Nanobody design against a Peribacillus HEAT repeat domain-containing protein

Target sequence: MSAYIDGYELSVERAKELCKSNDSEEILDGISIWECSYKDLTELASTLLMFLETNSEIYIQESASQCLVKLITNEFVTDEIIIKKALHILGSVEDSEINSDIKYSHKLLLDFINRK

Starting nanobody, numbered sequentially along the chain: QVQLQESGGGLVQAGGSLRLSCTASGRTFSVNAMGWFRQAPGKEREFVATVRLFYGSTDYADSVKGRFTISRDNAKNTVYLQMNSLKPEDTAVYYCAASKYSRPPSIDSFAYWGQGTQVTVSS

Predicted starting complex, target first:
């Protein structure tokens, strides 16, 4: 049985299609649908890293950083290359009021890594 | 995929307080914001308050700012609305809502809704 969110089918294939869109709202839907699918989450993490590196829209940056850190800190994604990239990219974001949520995501990732 | 259950509504005198609760169940990992909306008879459903579940930041309608406080308990998948200094104009059905968006831009971005709980403030 297919599941739906906001009238869209909750399939990982639909999510990947949306994440390739030029429309920010479709990208945001794609991230959310993919997260809800619980499938191919390592590929999702790689896609979120790509958004953080290439997409300057703040809402996409915030959604990508939130989703990426949730995946890592809940141990859905344990790939050390992905984790090191996430730490580097989030750490390089300018510390400003506009970026405060992204910098919070960076802090949470640091705390997670340093818990050892 | 997400079910929302409100509680805590009722009848209260003006100046009094109530605390509403809303518990989310189902695929809650992907719920990134929750909030409260209200609807008085013959009026459109209006925004009251939101909280971003990951970031913790809150937002309020001007009409309730300073009187209402939204909070979260992520371990219980629950949000609360503490309503103080209640006025007769706060009388409405209060709906819990949840969004997949980290920063929901509008009421249309909330895909999951509770059944509503009645709050009645008498003079």
């Amino acid at each position: 049985m297919s599941a739906y969110i906001d009238g869209y089918e909750l399939s990982v294939e639909r999510a990947k299609e949306l994440c390739k869109s030029n429309d920010s709202e479709e990208i945001l839907d794609g991230i959310s649908i993919w997260e809800c699918s619980y499938k191919d989450l390592t590929e999702l993490a790689s896609t979120l890293l790509m958004f953080l590196e290439t997409n300057s829209e703040i809402y996409i940056q915030e959604s990508a950083s939130q989703c990426l850190v949730k995946l890592i800190t809940n141990e859905f994604v344990t790939d050390e290359i992905i984790i090191k990239k996430a730490l580097h990219i989030l750490g390089s974001v300018e510390d400003s009021e506009i970026n405060s949520d992204i910098k919070y995501s960076h802090k949470l990732l640091l705390d997670f890594i340093n818990r050892k | 995929q997400v079910q929302l259950q409100e509680s805590g509504g009722g009848l209260v005198q003006a100046g009094g307080s109530l605390r509403l609760s809303c518990t989310a169940s189902g695929r809650t990992f992907s719920v990134n914001a929750m909030g409260w909306f209200r609807q008085a008879p013959g009026k459109e459903r209006e925004f009251v308050a939101t909280v971003r579940l990951f970031y913790g930041s809150t937002d309020y309608a001007d009409s309730v700012k300073g009187r209402f406080t939204i909070s979260r308990d992520n371990a219980k998948n629950t949000v609360y609305l503490q309503m103080n200094s209640l006025k007769p104009e706060d009388t409405a059905v209060y709906y819990c809502a949840a969004s997949k968006y980290s920063r929901p831009p509008s009421i249309d971005s909330f895909a999951y809704w509770g059944q509503g709980t009645q709050v009645t403030v008498s003079s």

All structures and effects on binding described here were computed, and none was measured.

1. With Y55N in the nanobody's CDR2, predicted affinity fell, and the starting design remained the reference. The tyrosine had hydrogen-bonded to the target's S65, S105 and E62 backbone while resting against Q66, D101 and Y104. Asparagine is probably too short to span these residues, although the variant gave no reliable pose to confirm this.

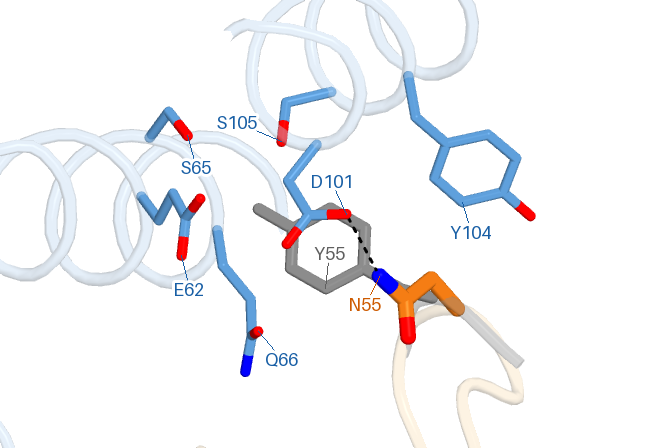
Y55N near target E62, S65, Q66 and S105, with the old side chain gray, the new one orange and target residues blue. Dashes in these pictures mark polar contacts in a single prediction; the discussion ignores those that don't recur across predictions.

2. Combining F29K and N32D in CDR1 with Y55H and K100N lowered predicted affinity. In the reference, F29 lay against target E35, Y38, K70 and F76, N32 hydrogen-bonded to Q66 and K70, and CDR3's K100 formed salt bridges with D6 and D29. The variant's placement was uncertain, and no single replacement could be blamed.

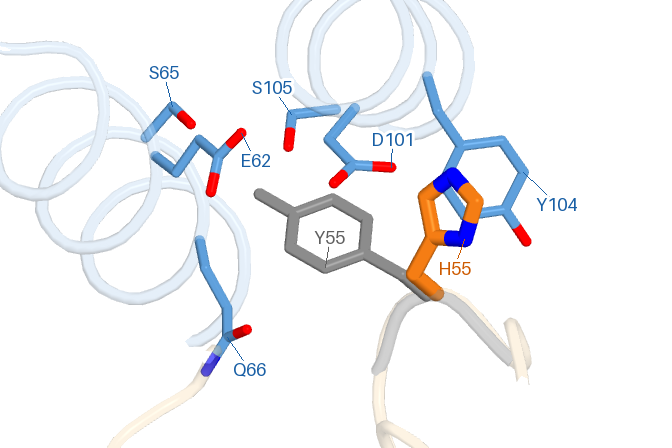
Y55H laid onto the earlier pose, near target E62, S65, Q66 and S105.

3. Predicted affinity fell with N32A. Alanine's methyl group cannot make the hydrogen bonds that the asparagine had formed with target Q66 and K70. Their loss is a plausible cause, but the complex could not be modelled with confidence.

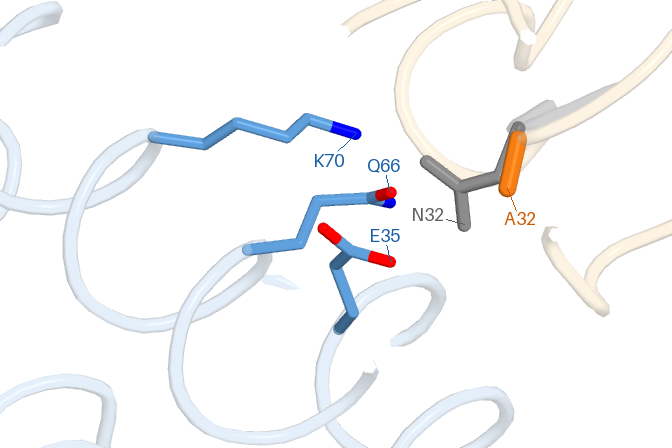
N32A laid onto the earlier pose, near target E35, Q66 and K70.

4. The CDR3 replacement Y101I brought a fall in predicted affinity. Tyrosine had touched target L28 and hydrogen-bonded to D29. Isoleucine offers a nonpolar surface but no side-chain donor, which may matter beside an acidic residue. No dependable pose emerged.

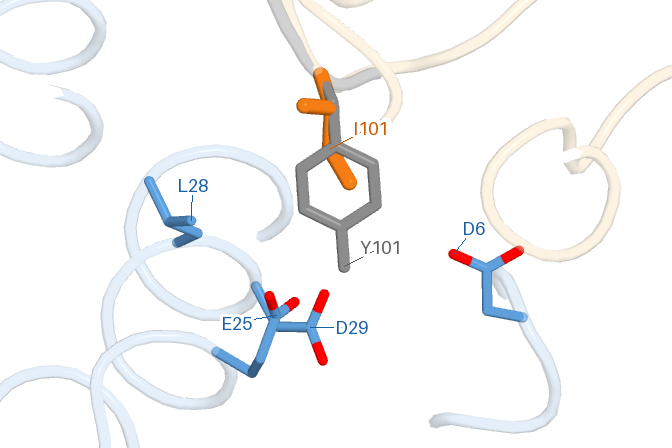
Y101I laid onto the earlier pose, near target E25, L28 and D29.

5. R52K in CDR2 raised predicted affinity sharply and became the reference. Lysine kept arginine's salt bridges to target E62 and D101 and also packed against D101. The pose shifted: nanobody F29 left target E35 and K70 for S32 and C36, and nanobody S57 gained a hydrogen bond to D101. Since the charge was unchanged, the slimmer side chain may have helped by letting the loops settle differently.

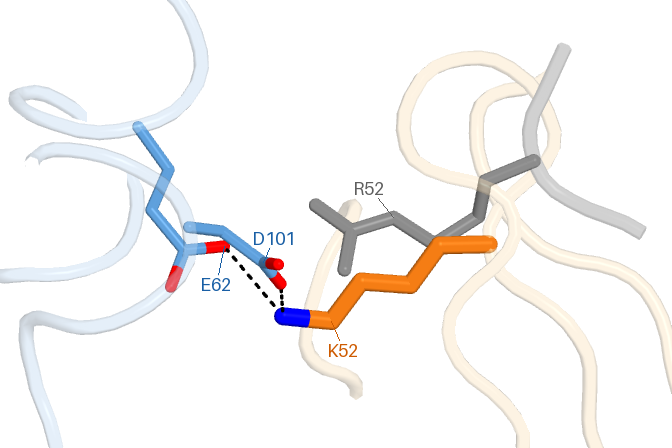
R52K beside target E62 and D101.

6. When T28V, F29L, S30T and F54Y were made together, predicted affinity fell steeply. T28 had made no steady contact and S30 only grazed target S32. F29, however, lay against target I5, L10, S32 and C36, and CDR2's F54 against Q66, K70 and L108. Altering these rings may have spoiled their fit, but without a trustworthy pose or separate variants the cause remained open.

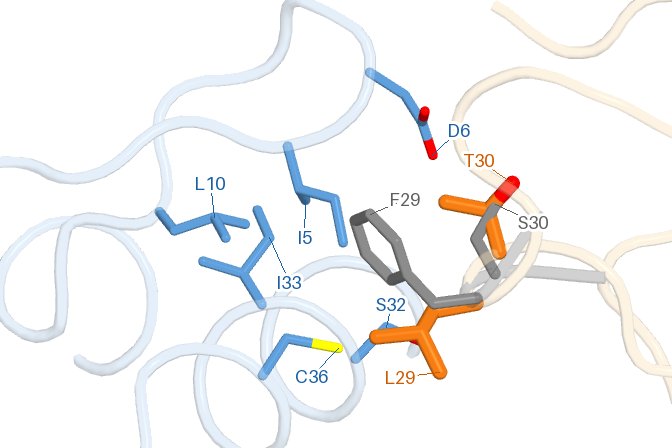
F29L and S30T laid onto the earlier pose, near target I5, L10, S32 and C36.

7. Y55R lowered predicted affinity. Arginine formed a salt bridge with target D101, hydrogen-bonded to S100 and lay against Y104, but gave up tyrosine's hydrogen bonds to S65, S105 and the E62 backbone. Elsewhere, nanobody R103 gained a salt bridge to D101, while K52 lost E62 and S57 lost D101. In this setting the new contacts apparently did not repay the losses.

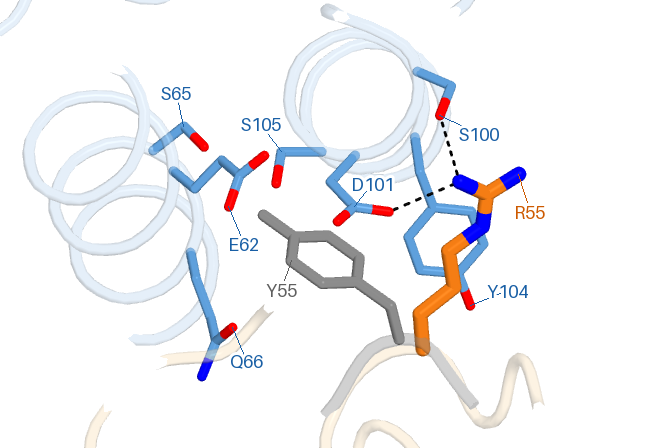
Y55R near target E62, S100, D101 and Y104.

8. Predicted affinity dropped with S57K in CDR2. The longer side chain hydrogen-bonded to target S100 instead of D101, with no salt bridge to show for its charge. Nanobody K52 lost its pairing with target E62, and Y55 its bonds to S65 and the E62 backbone, suggesting that lysine had unsettled its neighbors.

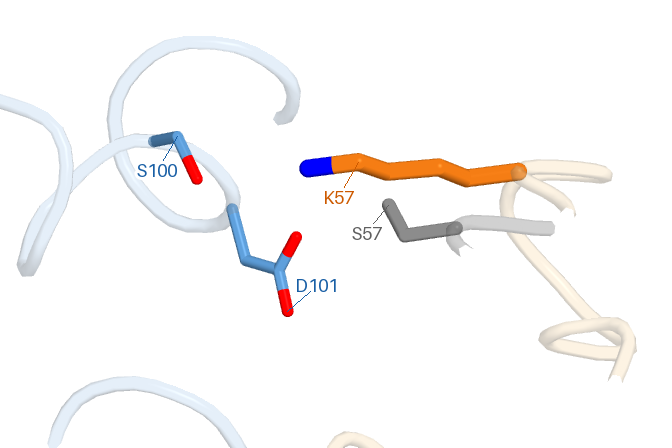
S57K beside target S100 and D101.

9. Y55A produced a large fall in predicted affinity. Alanine touched only target Y104, leaving none of tyrosine's hydrogen bonds, and the links from nanobody K52 to target E62 and from S57 to D101 also disappeared. The position seemed to need a side chain with reach and a polar end.

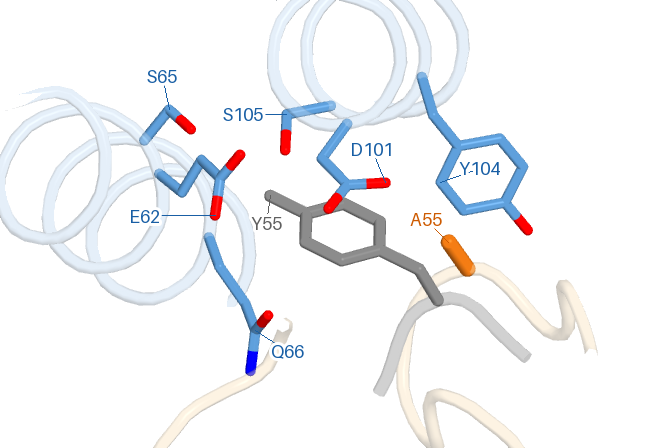
Y55A near target E62, S65, Q66 and Y104.

10. With Y55R, Y101H, R103S and P105R together, predicted affinity rose, and this design became the reference. R55 engaged target S100, D101 and Y104 as in round 7. H101 kept the tyrosine's current contacts with target E25 and Y59 but not L28. In CDR3, R105 took over R103's salt bridge to target E62 and hydrogen bond to the I98 backbone, and packed against I58 and Y59, where proline had touched only Y59. S103 hydrogen-bonded to target D101, and nanobody S109 to Y59. Because Y55R alone had been unfavorable, the gain presumably depended on the CDR3 replacements, whose separate effects were not tested.

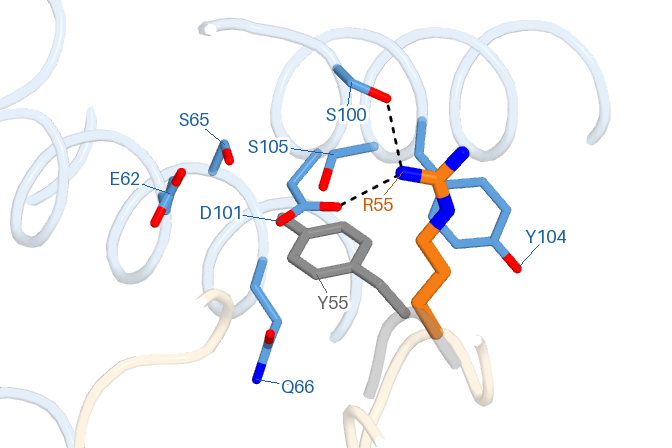
Y55R near target S100, D101 and Y104.

11. Predicted affinity rose with S102I in CDR3, which was carried into the reference. Serine had scarcely reached the target, whereas isoleucine packed against E62, S63 and D101. The backbone of nanobody S103 gained a hydrogen bond to E62, though N32 lost its bond to target Q66. The branched side chain probably filled a gap, as even polar residues offer carbon atoms to pack against.

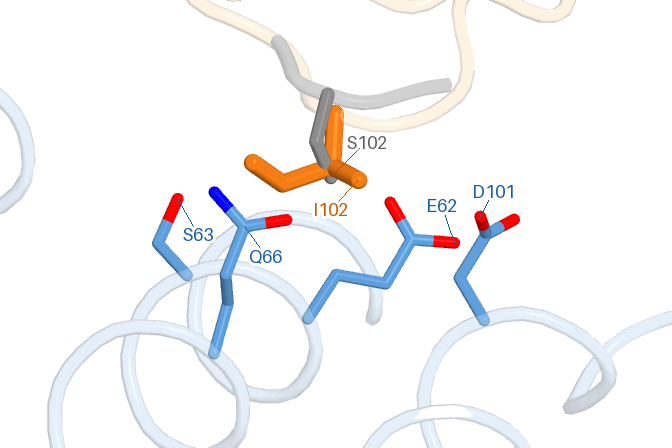
S102I among target E62, S63, Q66 and D101.

12. K100Y sent predicted affinity down sharply. Lysine had formed salt bridges with target E25 and D29. In a different pose, tyrosine lay against target I5, S32, I33 and C36 and hydrogen-bonded to the I5 backbone. This packing apparently could not substitute for a positive charge at the acidic patch.

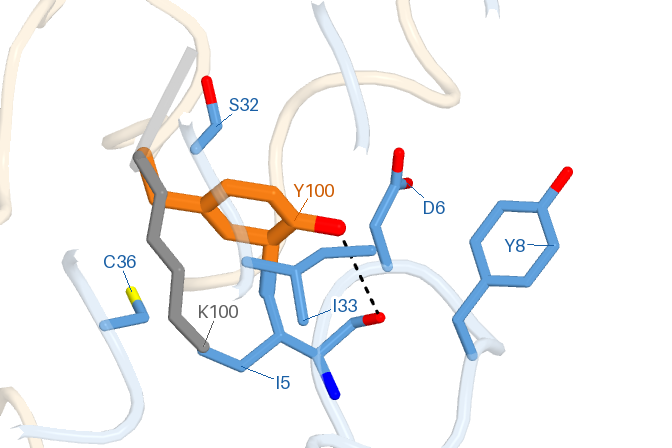
K100Y, with the old binder laid onto the new pose, near target I5, S32, I33 and C36.

13. A steep fall in predicted affinity followed R55F. The ring packed against target Q66, D101, Y104 and L108 but could not keep arginine's salt bridge to D101 or hydrogen bond to S100. Nanobody F54 also lost contact with target L108, and R27 with Y8. Bulk without a polar tip seemed insufficient here.

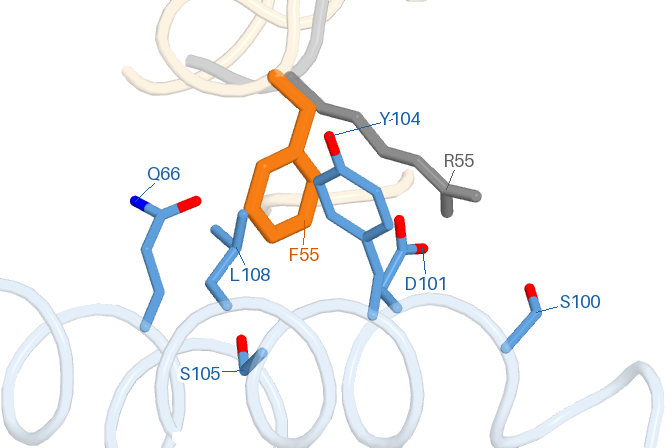
R55F near target Q66, S100, D101, Y104 and L108.

14. F29H left predicted affinity about the same, and the reference kept phenylalanine. Histidine stayed against target S32 and C36 and added a hydrogen bond to S32, but lost I5, L10 and I33. The polar gain may have roughly offset the lost nonpolar packing.

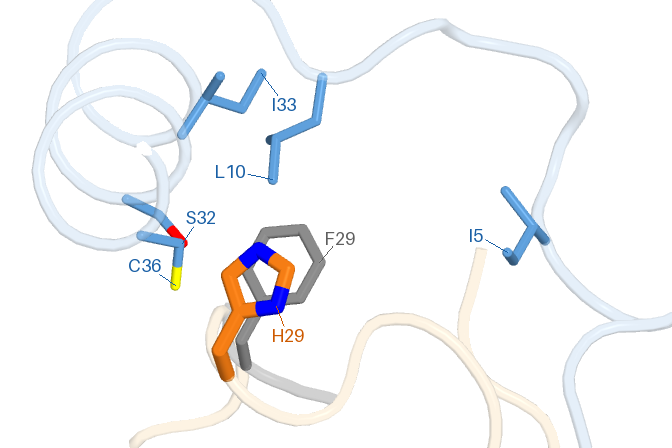
F29H near target I5, L10, S32, I33 and C36.

15. Predicted affinity fell heavily with I102W. Tryptophan still touched target E62 and S63, reached Q66 and hydrogen-bonded to S63, but lost isoleucine's contact with D101. The large, rigid ring probably fitted the space poorly, though the contacts alone did not explain so large a fall.

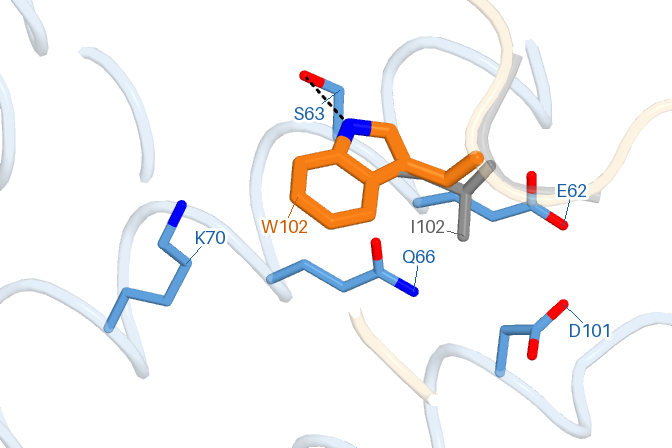
I102W among target E62, S63, Q66 and D101.

16. I102Q lowered predicted affinity. Glutamine packed against target E62 and Q66 and hydrogen-bonded to Q66, but lost S63 and D101. As with tryptophan, a new hydrogen bond seemed to be worth less than isoleucine's fit.

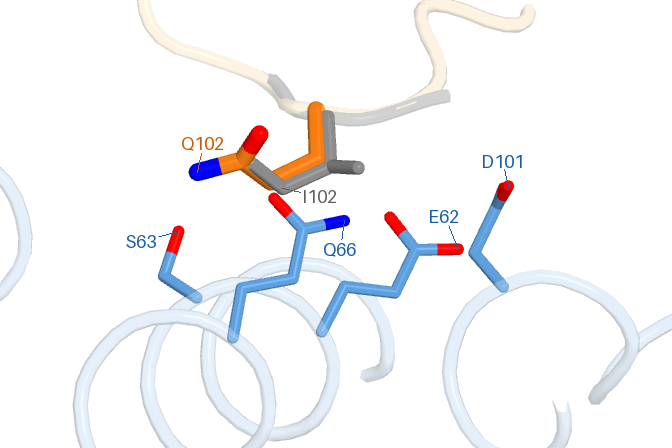
I102Q among target E62, S63, Q66 and D101.

The best design was the reference from round 11, carrying R52K, Y55R, Y101H, S102I, R103S and P105R. Its predicted affinity was far above that of the starting design, and its interface was modelled with confidence.

Final sequence: QVQLQESGGGLVQAGGSLRLSCTASGRTFSVNAMGWFRQAPGKEREFVATVKLFRGSTDYADSVKGRFTISRDNAKNTVYLQMNSLKPEDTAVYYCAASKHISPRSIDSFAYWGQGTQVTVSS

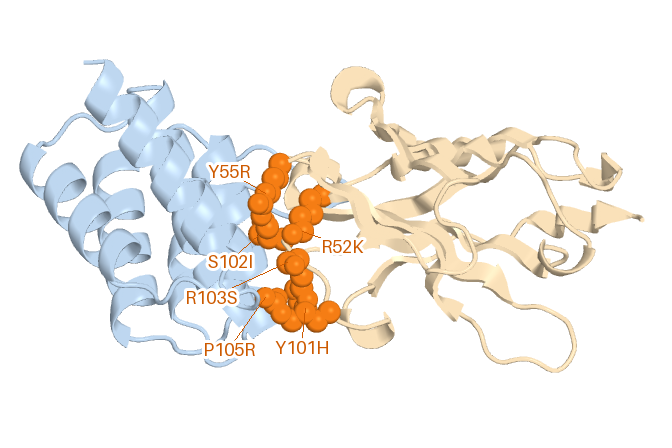
The whole final complex, with the target pale blue, the nanobody pale orange and side chains that differ from the start as orange spheres.

For this target, the predictions favored positive charges placed against its acidic residues: nanobody K52 and R55 at target D101, R105 at E62, and K100 at E25 and D29. Placement mattered, since lysine outperformed arginine at 52, lysine at 57 was unfavorable, and arginine replaced tyrosine at 55 successfully only alongside the remodelled CDR3, with H101 and S103 as hydrogen-bonding partners for the target. Packing came from a compact, branched nonpolar residue at nanobody position 102, F54 against target Q66, K70 and L108, and a ring at 29 against target S32 and C36, where phenylalanine and histidine served about equally. The predictions weighed against short or purely nonpolar side chains at 55, trading the charge at 100 for a ring, bulky or polar substitutes for I102 and, at least in the starting design, removing the hydrogen-bonding groups at 32 and 101.